The target is cytochrome c oxidase assembly factor 5 from Chytridiomycetes; the sequence shown may be one domain of it.

Target, numbered from its first residue: MPSCKKLFDDLVVCLSASDCVLVEKNRVKECLDKKHDESVPKECRLLQESYFACKRSVVDPRRRFRGPLGGRPEDSNSNDDNQ

Starting nanobody, numbered the same way and serving as the first template: QVQLVESGGGLVQAGGSLRLSCAVSGRTFSDDPMGWFRQAPGKEREFVATIFDGGIRMLYADSVKGRFTISRDTAKNMVFLQMNSLKIEDTALYYCAVAHYDDDDDYDDFDYEIYWGQGTQVTVSS

Co-folded model of the target and the binder:
């Protein structure tokens, strides 16, 4: 099982070096919010996605049953039936 | 009651060297990321260097690569920044920082703390 701590450390290091923390003086936790996308590098967002995916698989084992299963009827897209 | 105290700053001529020290008290952070940041007057605070993964990995700002070296002494609970080939642009207040991981079972929570020192002044003159 991959360690979520390593992902967390990478994420914290990335965010702590971002303008969101250093220029705007936000707490790192606040910088997780997408409203700060202009001051948070994209690589930090990739680490963020990886961390929370790791966290969900440890805490909530149901997290990914839809996406990775592929092969779902493509008409699942027609669940957005207004299109 | 964690405290970080920087020392080793001062006045130095361009091309010179300084070694900054950060003494951490109140607890041991053997596997938490530790780093150095700096802020020049009228400018934004910027990242300088981080040491993490138990001291195995380091990350440096491009502006200091090859000139600055971060290290730590876990037994003494200290972090260091060796600054060589100093330039006038390196003049700034240098801060030590530690990021402490606080994992919560609720996956919607993301808890961590940054502990900052008060800073030590580095002034590089021509």

Every structure and every binding outcome described here is computed from modeled complexes of the two proteins, and none has been measured.

## Variant 1: Y112V

What happens to binding when Tyr112, in the nanobody's CDR3, becomes valine?

Prediction: The mutation is predicted to strengthen binding, so Y112V enters the template. Tyr112 lies against the target's Phe8, Val12 and Val28. Val112 gives up Phe8 but stays against Val12 and Val28. Elsewhere, the binder's Arg57 gains contact with the target's Lys6, while Asp31 and Tyr101 both lose contacts with Lys5. A likely reason for the gain is that a small aliphatic side chain suits the two target valines better than a bulky, partly polar tyrosine.

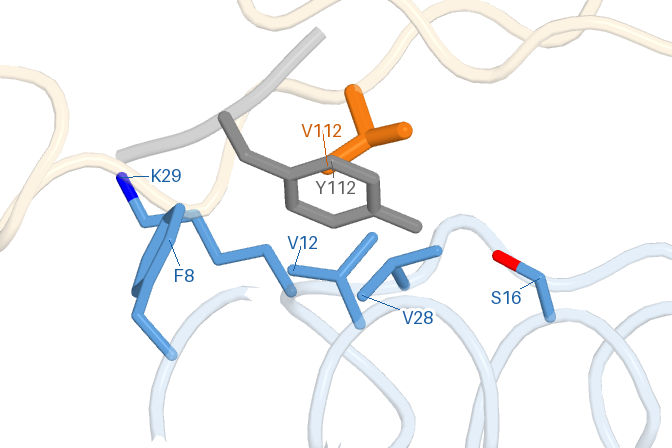
Close-up of Y112V, with the old side chain in gray, the new one in orange and the target's Phe8, Val12, Ser16, Val28 and Lys29 in blue. The close-ups each come from a single predicted structure, whose polar contacts are dashed; a bond that most other predictions lack is treated as absent in the text.

## Variant 2: R57W

Arg57 sits in CDR2. Does a large aromatic side chain serve this position as well as a positively charged one?

Prediction: R57W is predicted to weaken binding, and the template keeps Arg57. In the template, Arg57 forms a salt bridge with the target's Asp10. It also lies along Lys6, despite the two positive charges being close together. The model does not place Trp57 with confidence, so its own contacts cannot be read. The loss probably reflects the missing positive charge opposite Asp10, which tryptophan cannot replace.

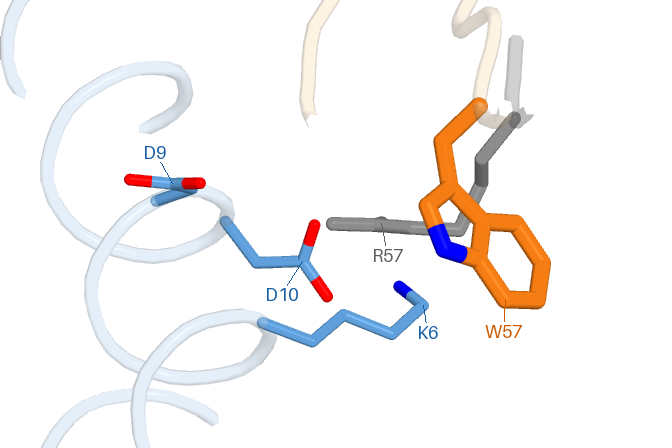
Close-up of R57W with the target's Lys6, Asp9 and Asp10.

## Variant 3: D53H

How does the calculation rate histidine in place of Asp53, another CDR2 residue?

Prediction: This mutation is predicted to be neutral, and the template is unchanged. Asp53 sits near the target's Asp9, so two negative charges face each other. His53 removes that unfavorable pairing but has only a loose contact with Asp9. Relief from repulsion may count for little here because no firm new contact comes with it.

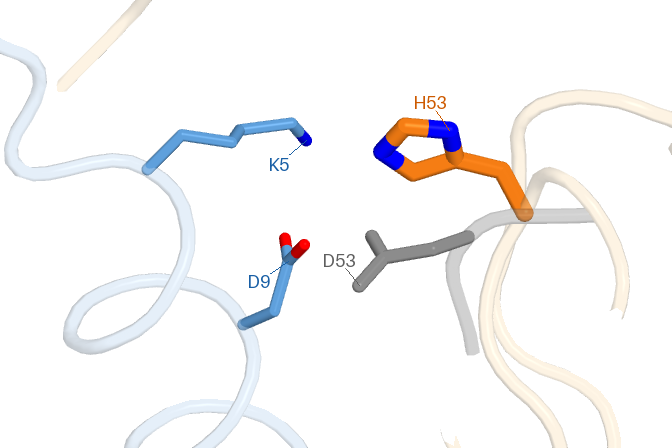
Close-up of D53H with the target's Lys5 and Asp9.

## Variant 4: D111I

Asp111 is a charged residue near the end of CDR3. Can a purely aliphatic isoleucine stand in for it?

Prediction: The variant comes out level with the template, which therefore keeps Asp111. The aspartate forms a salt bridge with the target's Arg27, whereas Ile111 has no lasting contact with the target. Other parts of the binder change too. Asp53 gains a salt bridge with Lys6, and Phe110 gains Val28 but loses Phe52, while Arg57 loses its contact with Lys6. The new salt bridge at Asp53 may offset the one lost at position 111.

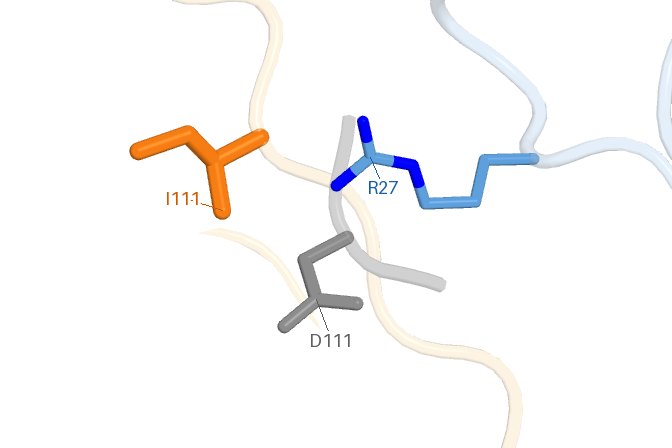
Close-up of D111I with the target's Arg27.

## Variant 5: D108E

Does it matter if Asp108 in CDR3 is lengthened to glutamate, with its negative charge kept?

Prediction: The calculation sees no real difference, and D108E is not carried forward. Asp108 forms a salt bridge with the target's Lys55. Glu108 no longer holds that bridge and sits only loosely near Tyr51 and Lys55. Meanwhile, the backbone of the binder's Asp106 gains a hydrogen bond to Lys55. That replacement contact, together with the retained charge, may explain why little changes.

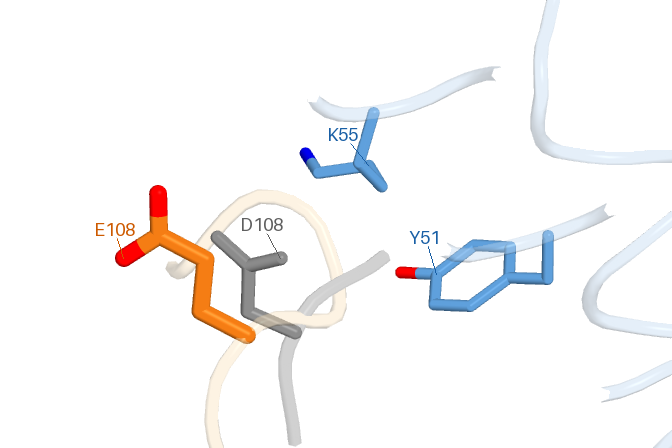
Close-up of D108E with the target's Tyr51 and Lys55.

## Variant 6: F110L

Phe110 is an aromatic residue in CDR3. What does exchanging it for the smaller, still hydrophobic leucine do?

Prediction: F110L is predicted to bind about as well as the template, which keeps phenylalanine. Phe110 touches the target's Phe8, Leu11, Lys29, Leu32, Tyr51 and Phe52. Leu110 keeps Phe8, Leu11, Leu32 and Phe52, gives up Lys29 and Tyr51, and gains Val28. Most of the greasy contact survives, which probably explains the even result.

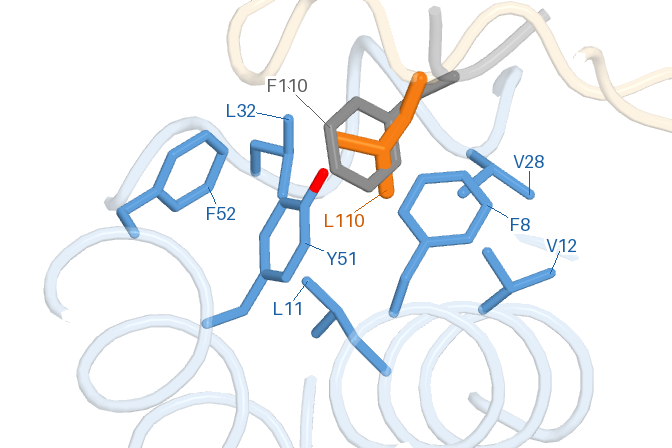
Close-up of F110L with the target's Phe8, Leu11, Val12, Val28, Leu32, Tyr51 and Phe52.

## Variant 7: F52S

What if Phe52 in CDR2 is cut down to serine, a small polar residue?

Prediction: The outcome is neutral, and Phe52 stays in the template. Phe52 rests against the target's Asp9 and Val13, while Ser52 keeps only a slight contact with Asp9. Around it, the backbone of Asp31 gains a hydrogen bond to Lys5, and Val112 reaches Phe8. Arg57 moves away from Lys6, and Tyr101 loses a hydrogen bond to Asp9. These gains and losses may roughly cancel, though the contacts alone do not settle it.

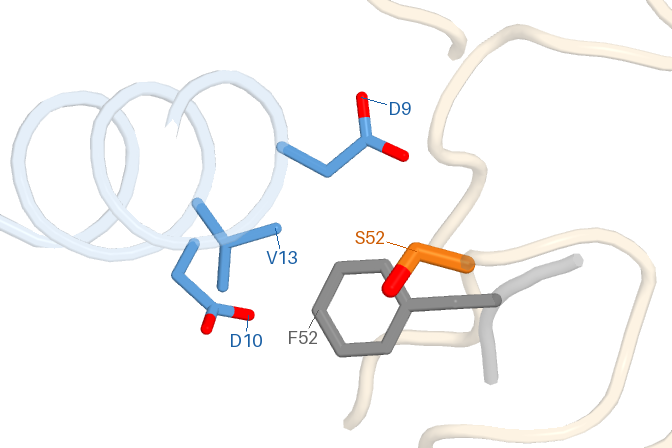
Close-up of F52S with the target's Asp9, Asp10 and Val13.

## Variant 8: Y101V

Tyr101 is a CDR3 aromatic. How does valine fare in its place?

Prediction: Y101V is favored by the calculation and joins Y112V in the template. Tyr101 touches the target's Phe8 and Val12 and makes a hydrogen bond to Asp9. Val101 keeps only Phe8. Elsewhere, Asp53 gains a salt bridge with Lys6, and Phe110 gains Leu15 and Val28 while losing Phe52. Arg57 also moves away from Lys6. At the mutated position contacts are lost, so the benefit may come from the rearrangement that the smaller side chain allows.

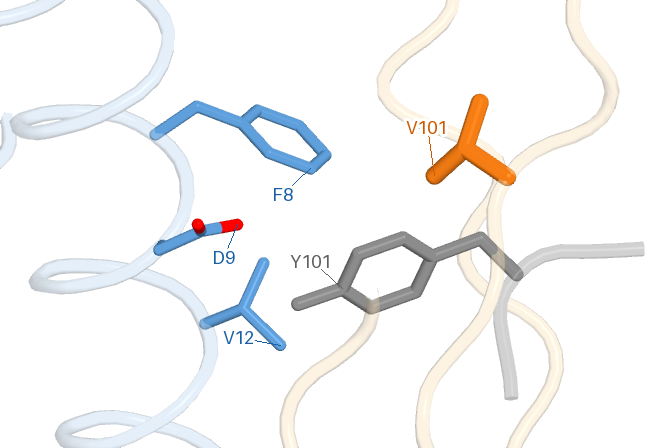
Close-up of Y101V with the target's Phe8, Asp9 and Val12.

## Variant 9: D106T

Asp106 is part of the acidic stretch of CDR3. Does an uncharged threonine change the result?

Prediction: D106T is predicted to be neutral, so the template keeps Asp106. The aspartate has only a marginal contact with the target's Lys55, while the backbone of Thr106 forms a hydrogen bond to that lysine. Phe110 gains a backbone-to-backbone hydrogen bond with Lys29 but loses its contacts with Leu15 and Val28. The backbone of Asp109 gives up its own hydrogen bond to Lys29. This mix of gains and losses fits an even result.

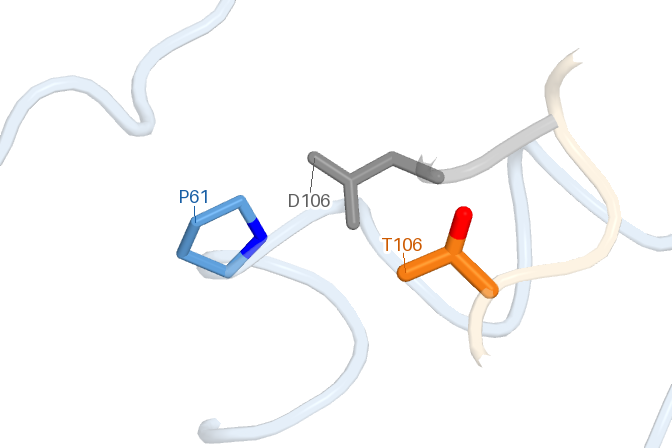
Close-up of D106T with the target's Pro61.

## Variant 10: D106Q

And if the same Asp106 becomes glutamine, which is also uncharged but longer?

Prediction: This variant comes out ahead in the prediction, and D106Q becomes part of the template. As with threonine, the backbone at position 106 gains a hydrogen bond to the target's Lys55, and the same changes appear at Phe110 and Asp109. Two gains are particular to glutamine: Tyr107 now touches Lys5, and the backbone of Val112 forms a hydrogen bond to Arg27. These may account for the difference from threonine, but the contacts do not show how the glutamine side chain would bring them about.

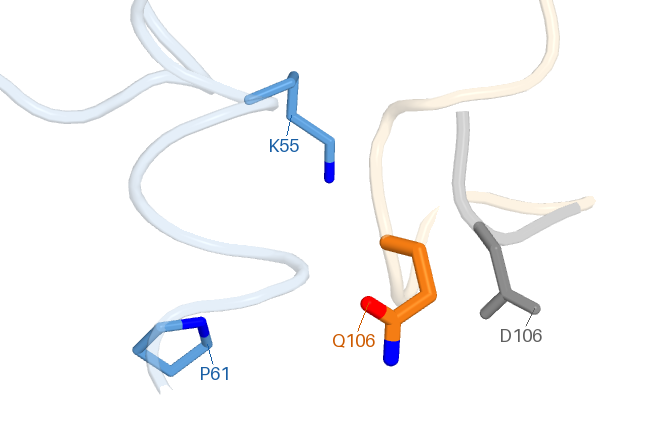
Close-up of D106Q with the target's Lys55 and Pro61.

## Variant 11: A99L

Ala99 lies at the start of CDR3. What does a larger aliphatic side chain do there?

Prediction: A99L is predicted to bind better, and the template takes it up alongside Y112V, Y101V and D106Q. Ala99 only grazes the target's Val12 and Ser16, whereas Leu99 sits firmly against Val12, Val13 and Ser16. The whole modeled arrangement moves somewhat. Phe47 gains Val13, Phe52 gains Asp9, and the salt bridge of Asp53 switches from Lys6 to Lys5. Pro33 loses Val13, and Tyr107 loses Lys5. The extra hydrophobic bulk of leucine probably fills space that alanine leaves open.

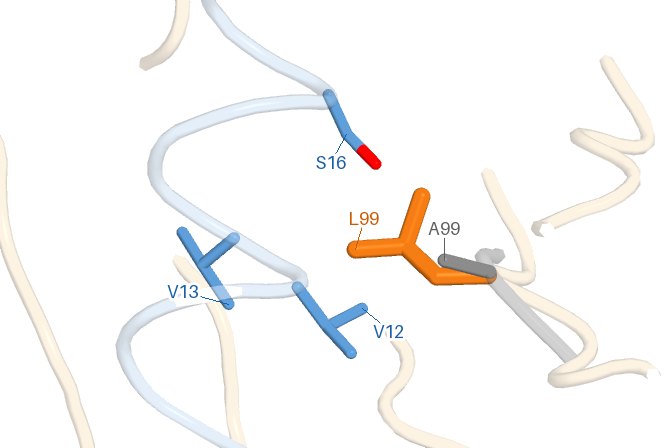
Close-up of A99L with the target's Val12, Val13 and Ser16.

## Variant 12: T50Y

Is there an advantage in replacing Thr50, in CDR2, with the much larger tyrosine?

Prediction: T50Y is disfavored by the calculation, and Thr50 remains. Both residues touch the target's Val13, and Tyr50 even adds a hydrogen bond to Ser16. The binder shifts on the target, however. Phe37 loses Ala17, Phe47 loses Val13, and Asp53 loses its salt bridge with Lys5. In return, Pro33 gains Val13, Glu44 gains a salt bridge with Lys25, and Phe110 gains Lys29. A plausible reason is that tyrosine is too bulky here and disturbs neighbors that already fit well.

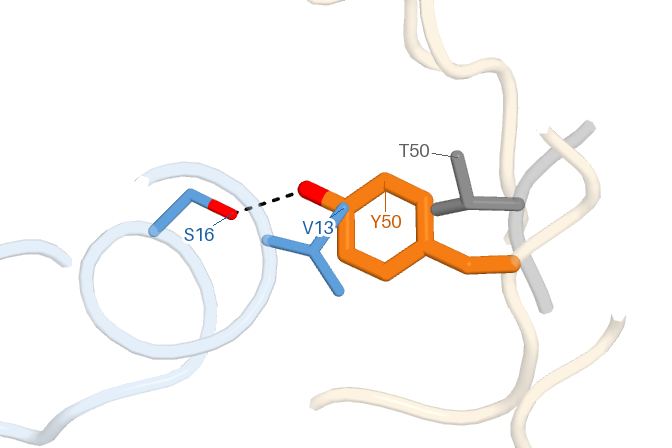
Close-up of T50Y with the target's Val13 and Ser16.

## Variant 13: L99D

Position 99 now holds leucine. How does a negatively charged aspartate compare?

Prediction: L99D is predicted to weaken binding by a large margin, so Leu99 stays. Leu99 lies against the target's Val12, Val13 and Ser16. Asp99 keeps Val12 and makes a hydrogen bond to Ser16, but it loses Val13. The arrangement shifts again, with Phe47 losing Val13 and Asp53 losing its salt bridge with Lys5, while Pro33 gains Val13. The likely problem is a charge placed against a mostly aliphatic patch, which one hydrogen bond does not repay.

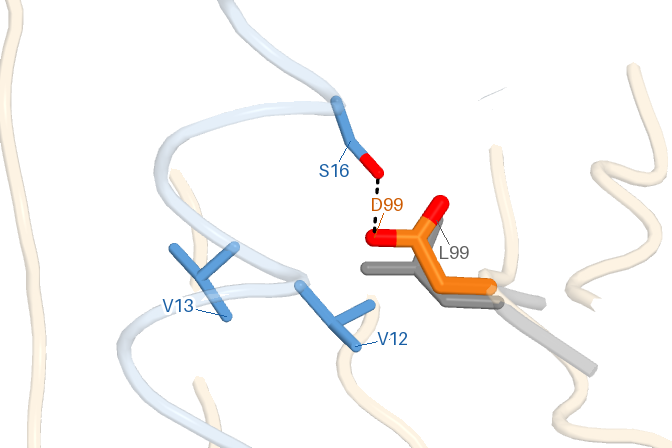
Close-up of L99D with the target's Val12, Val13 and Ser16.

## Variant 14: F110Y

Tyrosine is phenylalanine with one added hydroxyl group. Does that small difference matter at Phe110?

Prediction: F110Y is predicted to be strongly deleterious, and the template keeps Phe110. Phe110 touches the target's Phe8, Leu11, Leu15, Leu32 and Phe52, but Tyr110 holds only Phe8 and Leu32. Nearby, Leu59 loses Val13, and the side chain of Asp111 loses its hydrogen bonds to the backbone of Val28 and Lys29. Pro33 gains Asp9. The added polar group is probably unwelcome in such a greasy setting, a reading that fits the even result for leucine in the earlier template.

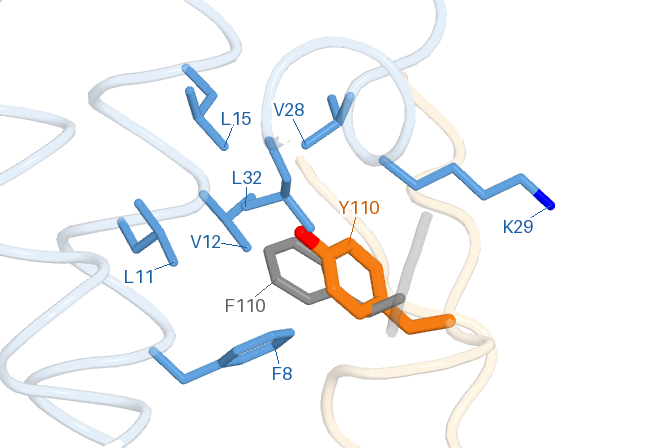
Close-up of F110Y with the target's Phe8, Leu11, Val12, Leu15, Val28, Lys29 and Leu32.

## Variant 15: F52P

Serine has already been tried at Phe52. What about proline, which restricts the backbone?

Prediction: F52P comes out far behind in the prediction, and Phe52 is retained. The phenylalanine rests against the target's Asp9 and Val13, and Pro52 has no lasting contact with either. Asp53, next in the chain, loses its salt bridge with Lys5. Since serine was neutral in an earlier template, loss of the aromatic ring may not be the whole cause. Proline's rigidity could be disturbing the loop.

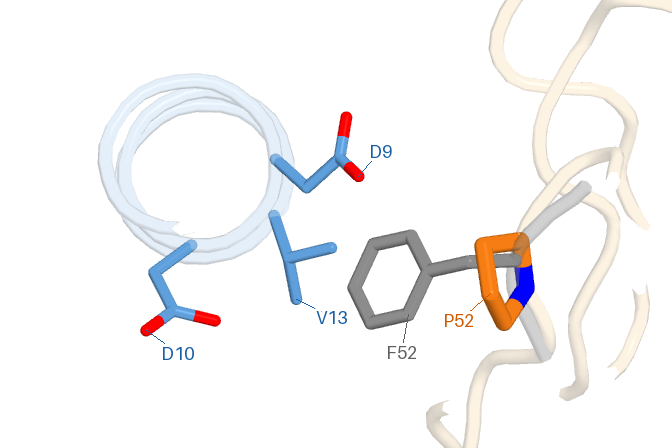
Close-up of F52P with the target's Asp9, Asp10 and Val13.

## Variant 16: D111M

Can methionine, which is flexible and uncharged, take over from Asp111 in the current template?

Prediction: D111M is predicted to bind much worse, and Asp111 stays. In this template the aspartate lies against the target's Arg27 and Lys29 and forms a salt bridge with Arg27. Its side chain also makes hydrogen bonds to the backbone of Val28 and Lys29. Met111 has no stable contact with the target. Leu59 loses Val13 and Phe110 loses Leu15, although Pro33 gains Asp9 and Val13. Isoleucine was neutral when Asp111 had only the salt bridge, so the aspartate probably has more to lose here.

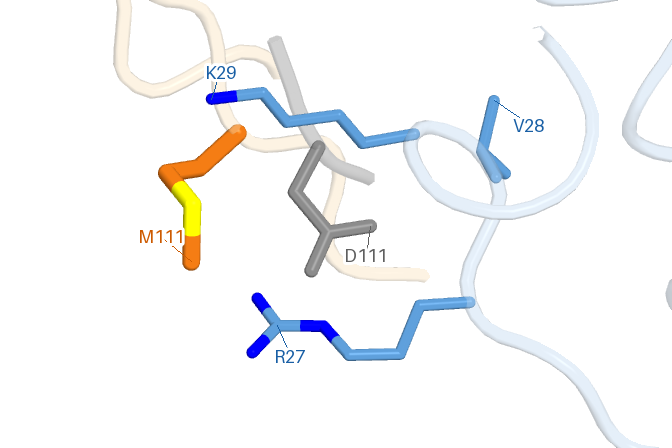
Close-up of D111M with the target's Arg27, Val28 and Lys29.

## Variant 17: L99K

What does a long, positively charged lysine do in place of Leu99?

Prediction: A large loss of binding is predicted for L99K, and the template is unchanged. Leu99 covers the target's Val12, Val13 and Ser16. Lys99 is not placed with confidence, so its contacts remain unknown. The probable reason is the same as for aspartate: a charged group suits this largely aliphatic patch poorly, whichever its sign.

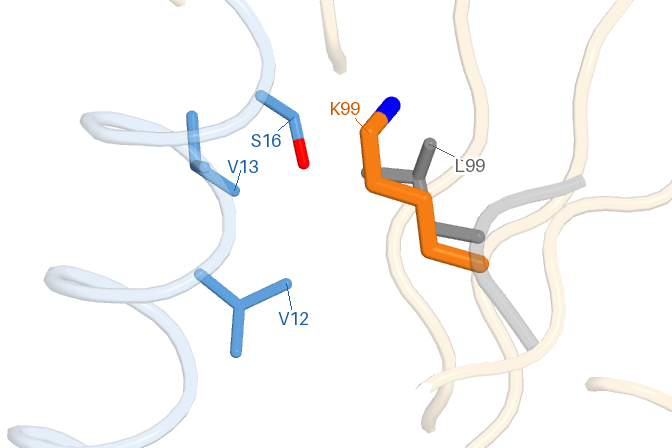
Close-up of L99K with the target's Val12, Val13 and Ser16.

## Variant 18: D109F

Asp109, in CDR3, is negatively charged. Does an aromatic phenylalanine do the same job?

Prediction: Binding is predicted to be essentially unchanged by D109F, and the template keeps Asp109. The aspartate both touches the target's Lys29 and forms a salt bridge with it. Phe109 loses the salt bridge but still lies against Lys29. Contact with the aromatic ring may make up for the lost charge pairing.

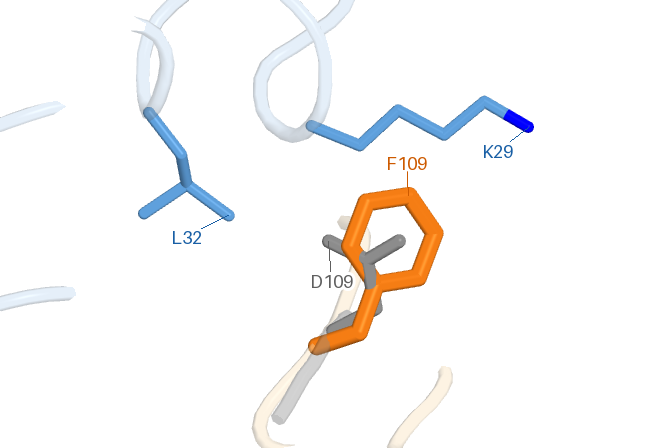
Close-up of D109F with the target's Lys29 and Leu32.

## The resulting design

Which design is the overall best? It is the last template, which carries Y112V, Y101V, D106Q and A99L, and it is predicted to bind far better than the starting nanobody.

Best design: QVQLVESGGGLVQAGGSLRLSCAVSGRTFSDDPMGWFRQAPGKEREFVATIFDGGIRMLYADSVKGRFTISRDTAKNMVFLQMNSLKIEDTALYYCAVLHVDDDDQYDDFDVEIYWGQGTQVTVSS

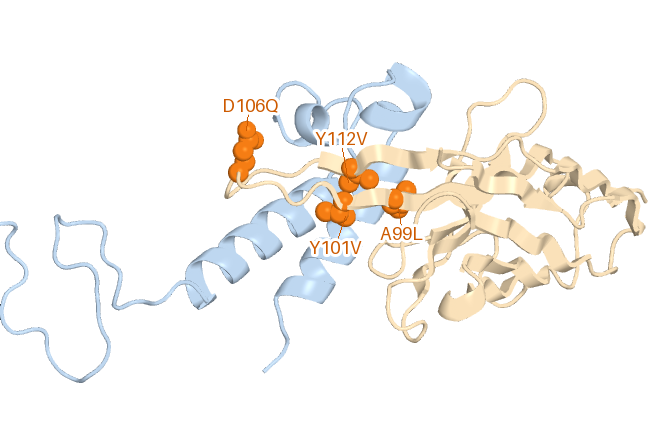
The whole final complex, with the target in pale blue, the binder in pale orange and the side chains that differ from the start shown as orange spheres.

## What does this target want from a binder?

The predictions favor a hydrophobic center with well-placed charges around it. Position 99 gives the clearest lesson. Leucine is favored over alanine against the target's Val12, Val13 and Ser16, while aspartate and lysine are both strongly disfavored. At 101 and 112, valine is favored over tyrosine near Phe8, Val12 and Val28, though no other replacement is tried at either position.

Position 110 calls for a side chain without a polar group, facing Phe8, Leu11, Leu15, Leu32 and Phe52. Phenylalanine and leucine score alike in one template, and tyrosine is much worse in a later one. At 52, proline is the residue to avoid. Serine is tolerated in an earlier template, so the need for an aromatic there is less certain. Position 50 favors the small threonine over tyrosine.

Among the charged positions, Arg57 is worth keeping opposite Asp9 and Asp10, at least in preference to tryptophan. Asp111 matters most in the final setting, where it pairs with Arg27 and bonds to the backbone of Val28 and Lys29, although isoleucine is tolerated earlier. Asp109 is more replaceable, since phenylalanine also sits well against Lys29. Positions 53 and 108 tolerate the single changes tried. At 106, glutamine is favored and threonine is neutral, for reasons the contacts leave open.

The predictions therefore favor compact hydrophobic side chains over the target's valines and leucines, and acidic ones near Arg27 and Lys29. They disfavor charge at position 99, added polarity at 110, and extra bulk at 50. Because the tolerated changes at 52, 110 and 111 are judged in earlier templates, they may not carry over to the final design.